A tryptophan on one helix, with valine and glycine nearby and charged side chains around them, marks this site on a winged helix-turn-helix domain-containing protein from an unclassified Nocardioides. The binder is a 76-residue minibinder. All structures and effects on binding here are computed estimates, not measurements.

Target sequence: MLEVQDIRIDPATRRAWKGGDEVVLSRKEFDLVHALISRAGDIVTRDELMRDVWHTTFWTSSKTIDVHLGWVRRKLGDDSRRPHLITTIRGQGLRFEKEAPATKV

Starting binder sequence: PLYFESYDDAFDFAEEISKGMSKEEKEKLAKFLLKIIKSHPEYKELAEEYEENGEDPIMGIAMFLYIKDDLEKEQQ

Structure prediction before any mutation:
Amino acid sequence: MLEVQDIRIDPATRRAWKGGDEVVLSRKEFDLVHALISRAGDIVTRDELMRDVWHTTFWTSSKTIDVHLGWVRRKLGDDSRRPHLITTIRGQGLRFEKEAPATKV
Amino acid sequence: PLYFESYDDAFDFAEEISKGMSKEEKEKLAKFLLKIIKSHPEYKELAEEYEENGEDPIMGIAMFLYIKDDLEKEQQ
Repeated sequence: MLEVQDIRIDPATRRAWKGGDEVVLSRKEFDLVHALISRAGDIVTRDELMRDVWHTTFWTSSKTIDVHLGWVRRKLGDDSRRPHLITTIRGQGLRFEKEAPATKV
Repeated sequence: PLYFESYDDAFDFAEEISKGMSKEEKEKLAKFLLKIIKSHPEYKELAEEYEENGEDPIMGIAMFLYIKDDLEKEQQ
């Protein structure tokens, strides 16, 4: 069981939750979240995602990762304009944030 | 020229243009657009993944809107 912010995933059962509510992810969507959340706080490169999620070393659809990211963001309640879960780092990759922006108390 | 920097921007536009449509009409549009995407080798697998997972038609319409510029470039 991996948990960061209010997102929980169970790799053994391939189930995911947002807060207390289960979220149904496709196989690729789950693998994308799993790859990012297991390295929360670090940049995961697009090459690493293609290898780990799409199981290829050289094949990269120019926007395939971005579409899956958009699907995941919508299912998890994130927003690409003001992301609190997954940030795009231009030219490098994606980062699952350990803590939402403006969560300071 | 309708360009989207992010999938979420494309999704917001897809919602706006479809908000007067019935569920059935949205599904028909998504299916039609998926057929177009499938005809392009770069994105055929992506369209098939969406189709296999039976997701919200707005997600499929947004997918088309987001990638359509790449599809248009293939005319060269």

At the start, binder Y7, L46, Y50, M59 and M63 surround that tryptophan, target W71. Every mutation is in the binder, and each candidate is built on the running best and compared with it.

## Candidate 1

E42->F leaves predicted affinity about the same. The loop glutamate only grazes target W59 and S61, whereas phenylalanine rests against W59. The added aromatic contact brings no evident benefit and is not kept.

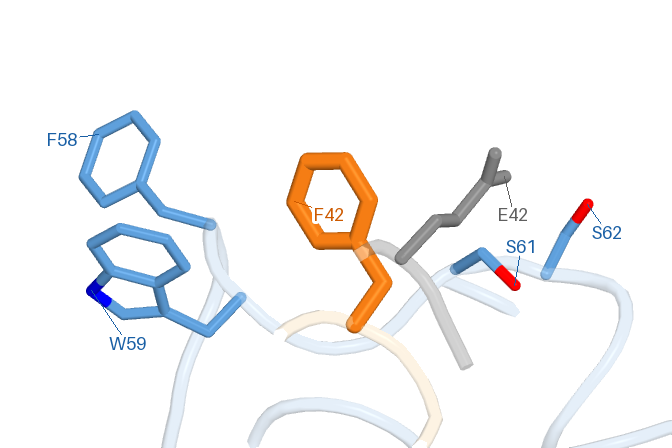
E42->F beside target W59 and S61, with the old side chain gray, the new one orange and target residues blue. Each close-up shows one of several predicted models, with close polar atoms joined by dashes; the discussion ignores those that don't recur across predictions.

## Candidate 2

With Y43->E/E49->K, the modelled interaction gets weaker. Position 43 trades packing on target K63 for a hydrogen bond to S61. Position 49, in helix 3, loses its hydrogen bond to target H68 and most contact with K28. Lysine plausibly suits this basic neighborhood poorly, though either mutation could be responsible.

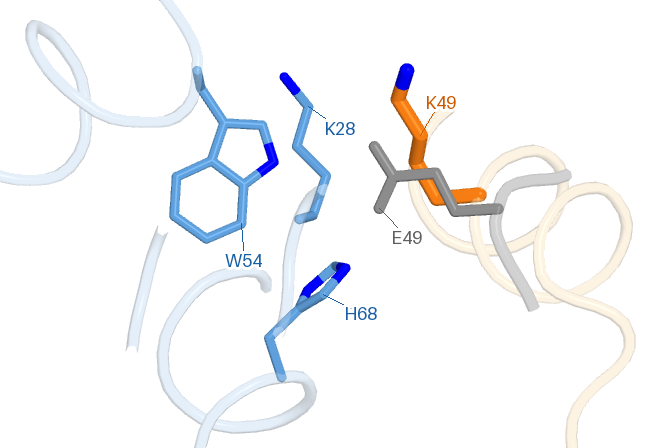
E49->K with target K28, W54 and H68.

## Candidate 3

Y66->F makes no appreciable difference to predicted affinity. The helix 4 ring still lies against target K63, D66 and V67, and the backbone hydrogen bond to K63 remains. The lost hydroxyl bond to D66 appears dispensable.

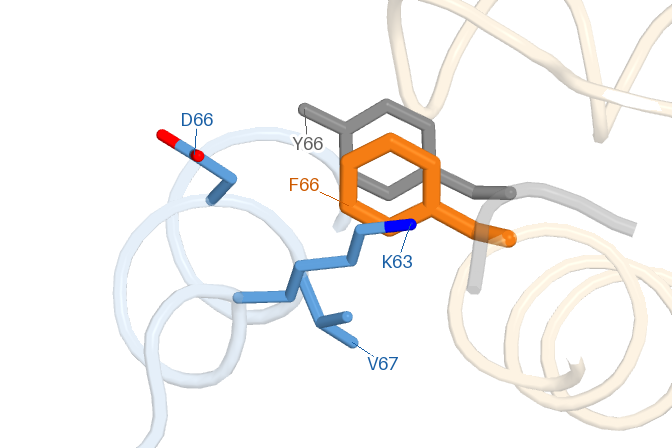
Y66->F with target K63, D66 and V67.

## Candidate 4

After E5->D/N53->L, the modelled interaction is essentially unchanged. Neither acid at position 5 holds a steady target contact, and leucine at the end of helix 3 touches target S26 as asparagine does.

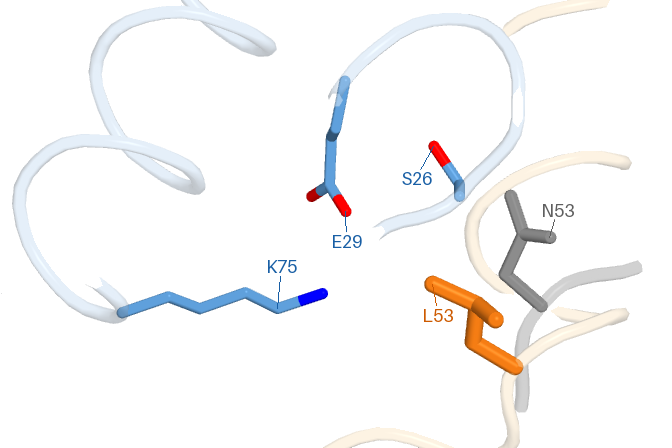
N53->L with target S26, E29 and K75.

## Candidate 5

E15->P/E49->K lowers predicted affinity. Lysine again gives up target K28 and H68, this time leaning on W71. Proline removes a marginal contact with target R74 and may strain helix 1, where binder D8 switches its salt bridge from R74 to R73. Both K49 candidates fare worse, but neither isolates it.

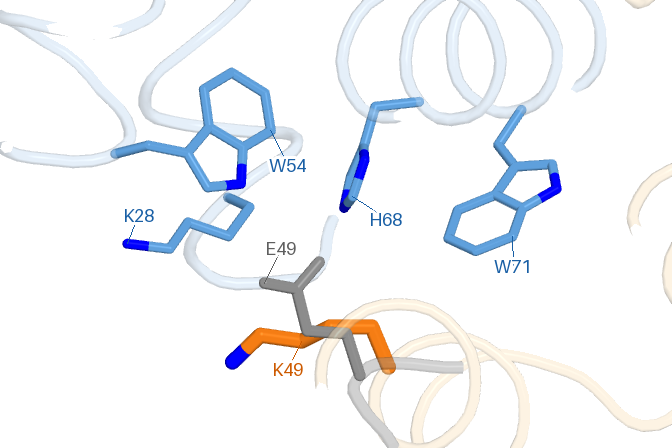
E49->K with target K28, W54, H68 and W71.

## Candidate 6

Y7->F leaves the modelled interaction about as strong as before. The helix 1 ring keeps its place on target V67, G70 and W71 while losing the hydrogen bond to W71, suggesting that packing matters more than the hydroxyl.

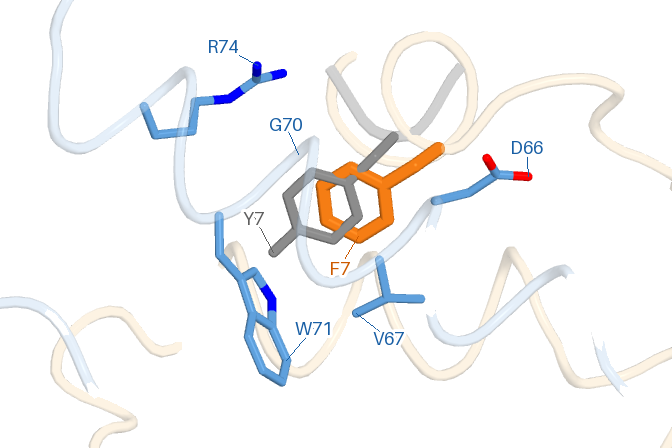
Y7->F with target V67, G70 and W71.

## Candidate 7

With E55->Y, predicted affinity is higher. The loop glutamate forms a salt bridge with target K75 but sits close to the like-charged E29. Tyrosine hydrogen-bonds to both and packs against W71 and K75. Relief of repulsion and added packing probably explain the gain, and this becomes the running best.

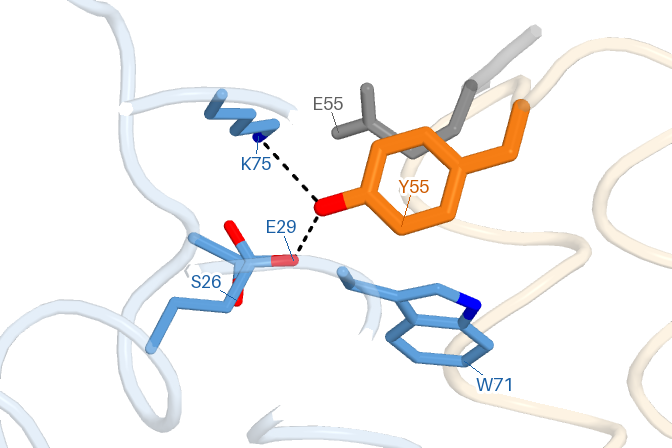
E55->Y with target E29, W71 and K75.

## Candidate 8

D12->E/Y43->A weakens the modelled interaction. Position 12 keeps its salt bridge to target R81, but alanine loses the tyrosine's contacts with S61 and K63. Binder D9 also loses its bridge to R81, and D8 its bond to the target S80 backbone, so the cost may come from either region.

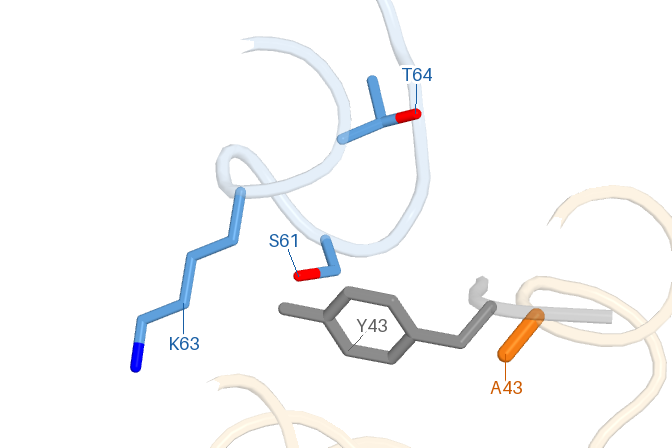
Y43->A with target S61, K63 and T64.

## Candidate 9

For H40->S/E49->D, the modelled interaction gets stronger. Loop position 40 has no steady target contact in either form. The shorter acid at 49 keeps the hydrogen bond to target H68 and forms a salt bridge with K28, which binder E45 now also touches. That pairing is a plausible cause, although S40 may contribute indirectly. Both mutations are carried forward.

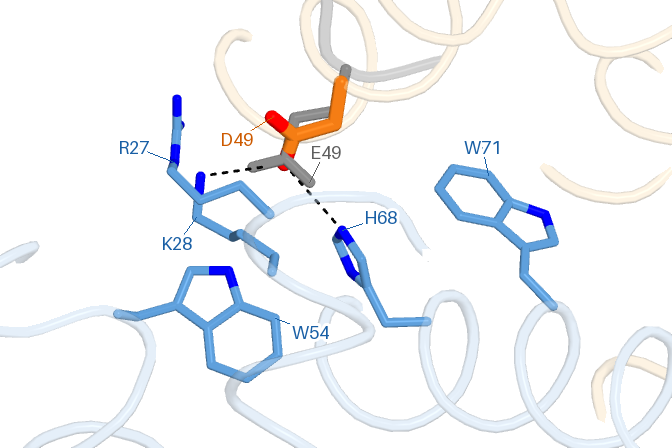
E49->D with target K28, H68 and W71.

## Candidate 10

M63->K/D70->W gives a much lower predicted affinity. In helix 4, methionine covers target V67 and W71, while lysine retains only V67. Tryptophan loses the aspartate's salt bridge to target K63 and finds no steady partner. A charge on the hydrophobic patch and a broken ion pair could both be costly.

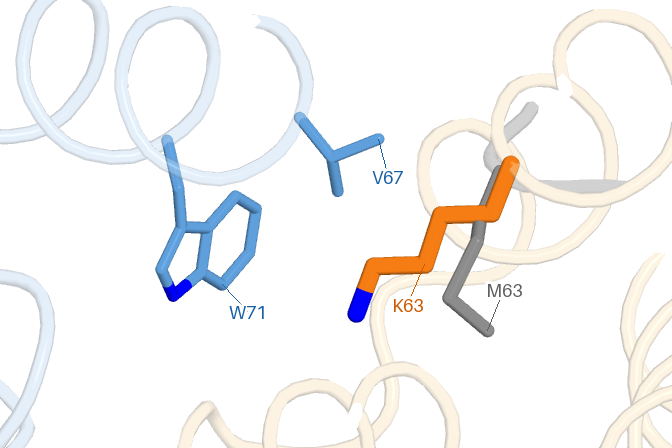
M63->K with target V67 and W71.

## Candidate 11

Y43->F has no clear effect on predicted affinity. Either ring packs against target K63, so the hydroxyl seems unnecessary. Binder E45 loses its packing on target K28 without apparent cost.

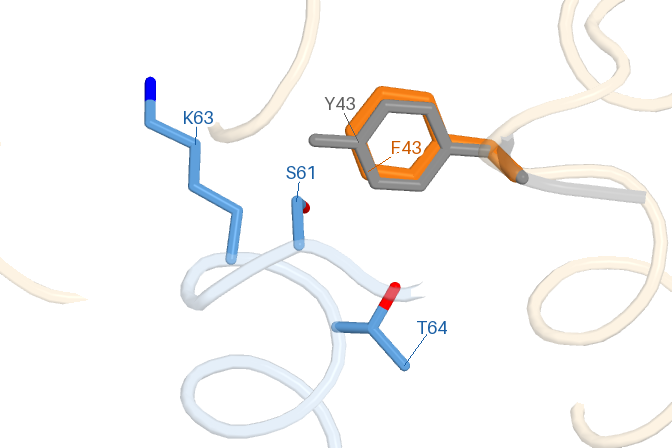
Y43->F with target S61, K63 and T64.

## Candidate 12

The modelled interaction gets weaker with E5->K/Y7->F. In the running best, E5 pairs with target R90, a salt bridge that lysine cannot make. F7 stays on target V67 and G70 but now loses W71 altogether. Since F7 alone is tolerated in candidate 6, suspicion falls on the charge reversal or the combination.

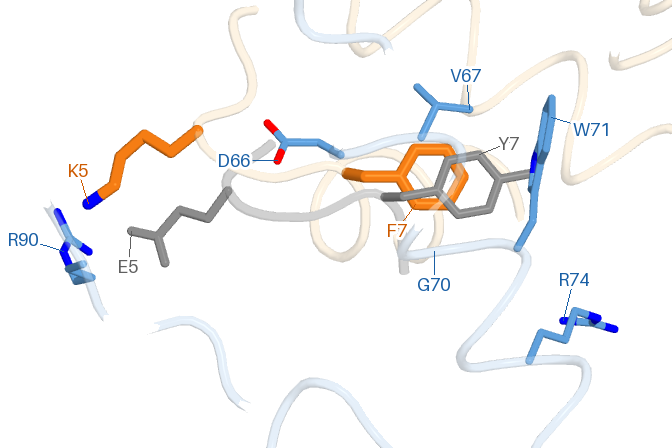
E5->K/Y7->F with target V67, G70, W71 and R90.

## Candidate 13

Predicted affinity falls with Y7->W/Y66->V. Tryptophan covers target V67, G70 and W71 but lacks the hydrogen bond to W71. Valine keeps target K63 and V67 but no longer reaches D66. Each hydrogen bond is individually dispensable in earlier candidates, so altered side-chain size and shape may be the problem.

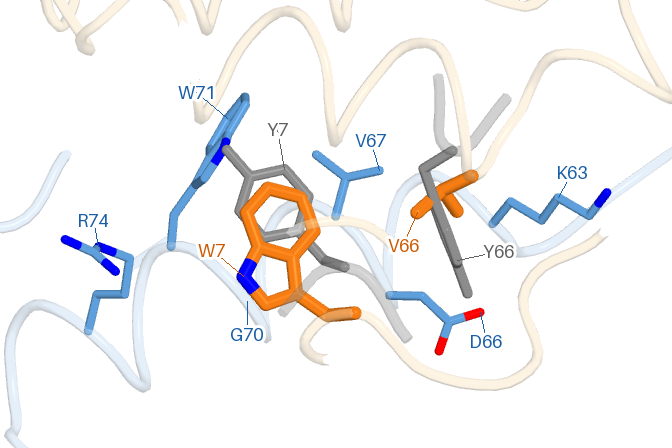
Y7->W/Y66->V with target K63, D66, V67, G70 and W71.

## Candidate 14

Y7->I/E42->G also yields a weaker modelled interaction. Isoleucine lies on target D66, V67 and G70, leaving W71, which binder F11 now touches. Glycine drops the hydrogen bond that E42 makes to target S61 in the running best, and binder D8 loses its bonds to S80. Loss of the ring at 7 is a likely contributor, though not isolated.

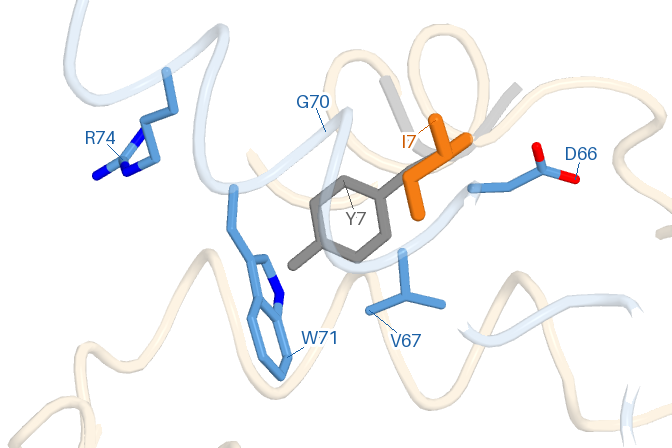
Y7->I with target D66, V67, G70 and W71.

## Candidate 15

With L46->V/D70->Y, predicted affinity is lower. Valine in helix 3 retains target V67 and W71 and exchanges T64 for H68. Tyrosine touches target K63 but cannot form the salt bridge, and binder I67 and the Y66 backbone lose their contacts with that lysine. A looser hold on K63 may account for the decline.

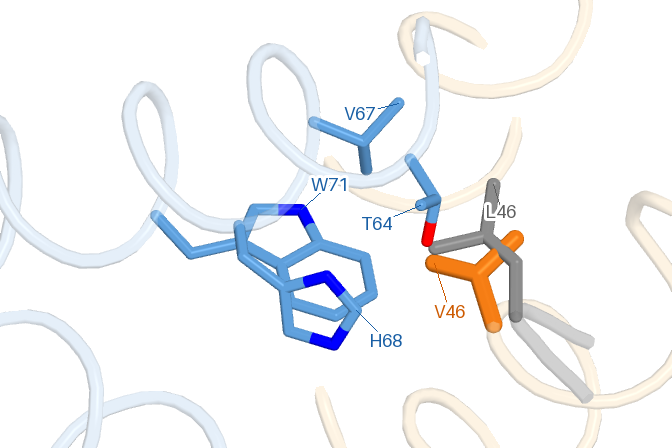
L46->V with target T64, V67, H68 and W71.

## Candidate 16

E5->Y/E45->Q leaves predicted affinity roughly level. Salt bridges to target R90 and K28 both disappear, with tyrosine making no steady contact and glutamine only brushing K28. These ion pairs appear optional, so the lost R90 bridge alone is unlikely to explain candidate 12.

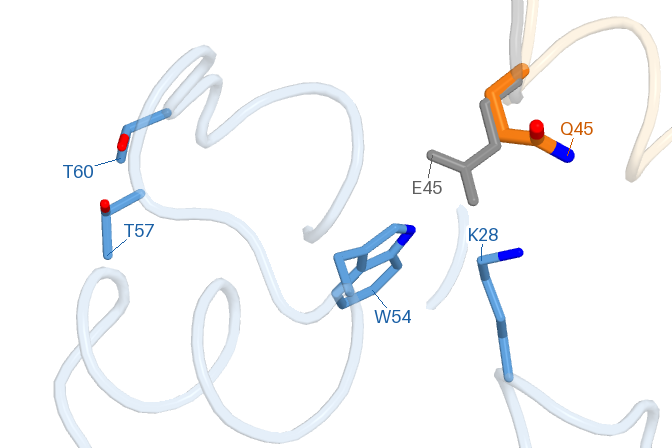
E45->Q with target K28 and W54.

## Candidate 17

F11->Y/F64->Y strengthens the modelled interaction. The helix 1 ring at 11 still packs on target R74, and its new hydroxyl adds a hydrogen bond to that arginine. Position 64, in helix 4, has no steady target contact before or after. Y11 offers the more direct explanation, but the effects are not separated, and both mutations enter the running best.

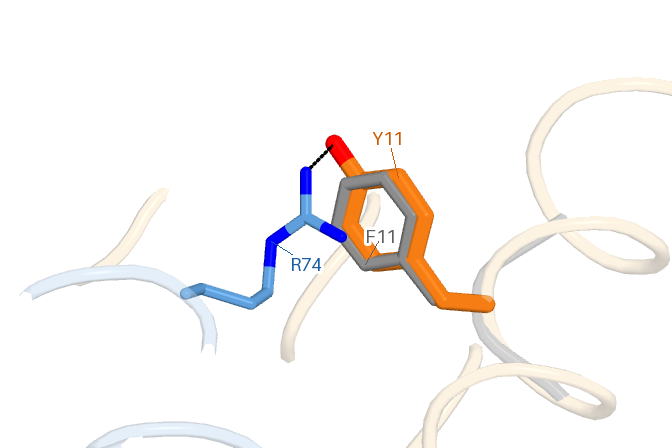
F11->Y with target R74.

## Candidate 18

With E42->A/L46->Q, the modelled interaction gets far weaker. Alanine gives up target W59 and S61. Glutamine hydrogen-bonds to target T64 and H68 and still touches V67, but loses leucine's packing on W71. Binder S6 and D8 each lose a bond to target S80. The new polar contacts seem a poor substitute for hydrophobic cover.

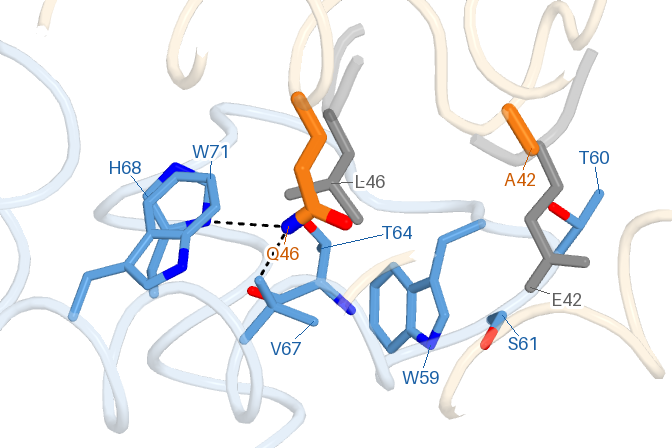
E42->A/L46->Q with target W59, S61, T64, V67, H68 and W71.

## Candidate 19

E42->I leaves predicted affinity about unchanged. Isoleucine loses the contacts with target W59 and S61 and only skims T60 and T64. This tolerance points to Q46 as the likelier source of the large drop in candidate 18.

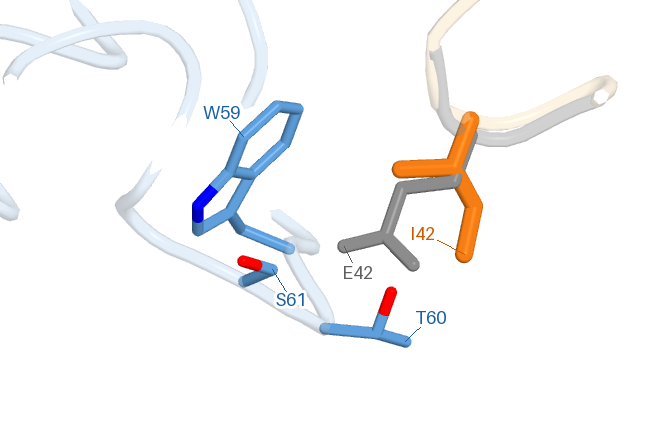
E42->I with target W59, T60 and S61.

## The final design

The best design overall is candidate 17, carrying F11->Y/H40->S/E49->D/E55->Y/F64->Y. Its predicted affinity is much higher than that of the start, and its interface is modelled with confidence.

Final binder sequence: PLYFESYDDAYDFAEEISKGMSKEEKEKLAKFLLKIIKSSPEYKELAEDYEENGYDPIMGIAMYLYIKDDLEKEQQ

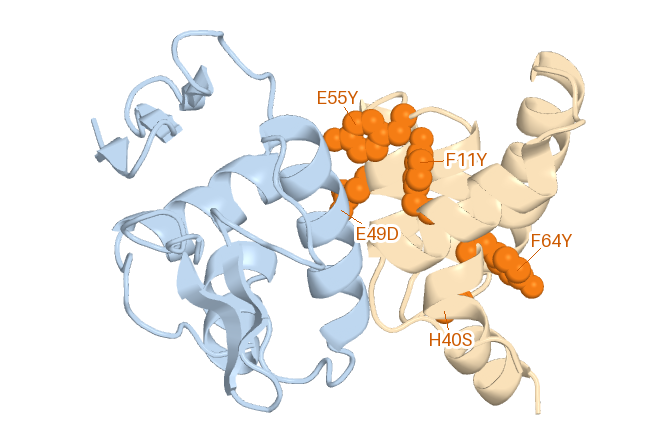
The final complex, with the target pale blue, the binder pale orange and side chains that differ from the start as orange spheres.

## What the predictions favor

The predictions favor hydrophobic cover over target V67 and W71, supplied by binder L46, M63 and a tyrosine or phenylalanine at 7, with Y50 and M59 also on W71. Tyrosine at 55, linking target E29 and K75 while packing on W71, is the only gain traced to a single mutation.

Around this center, the favored binder has aspartate at 49 for target K28 and H68, tyrosine at 11 for R74, and aspartate at 70 with rings at 43 and 66 for K63. Binder D8, D9 and D12 engage the target loop at S80 and R81. Position 42 tolerates phenylalanine or isoleucine, and the acids at 5 and 45 appear replaceable by neutral residues.

The predictions disfavor polar or charged replacements at 46 and 63, lysine at 5 or 49, proline at 15, bulky aromatics at 70, and loss of the rings at 7, 43 or 66. These cautions all come from paired mutations, so the share belonging to each position remains uncertain.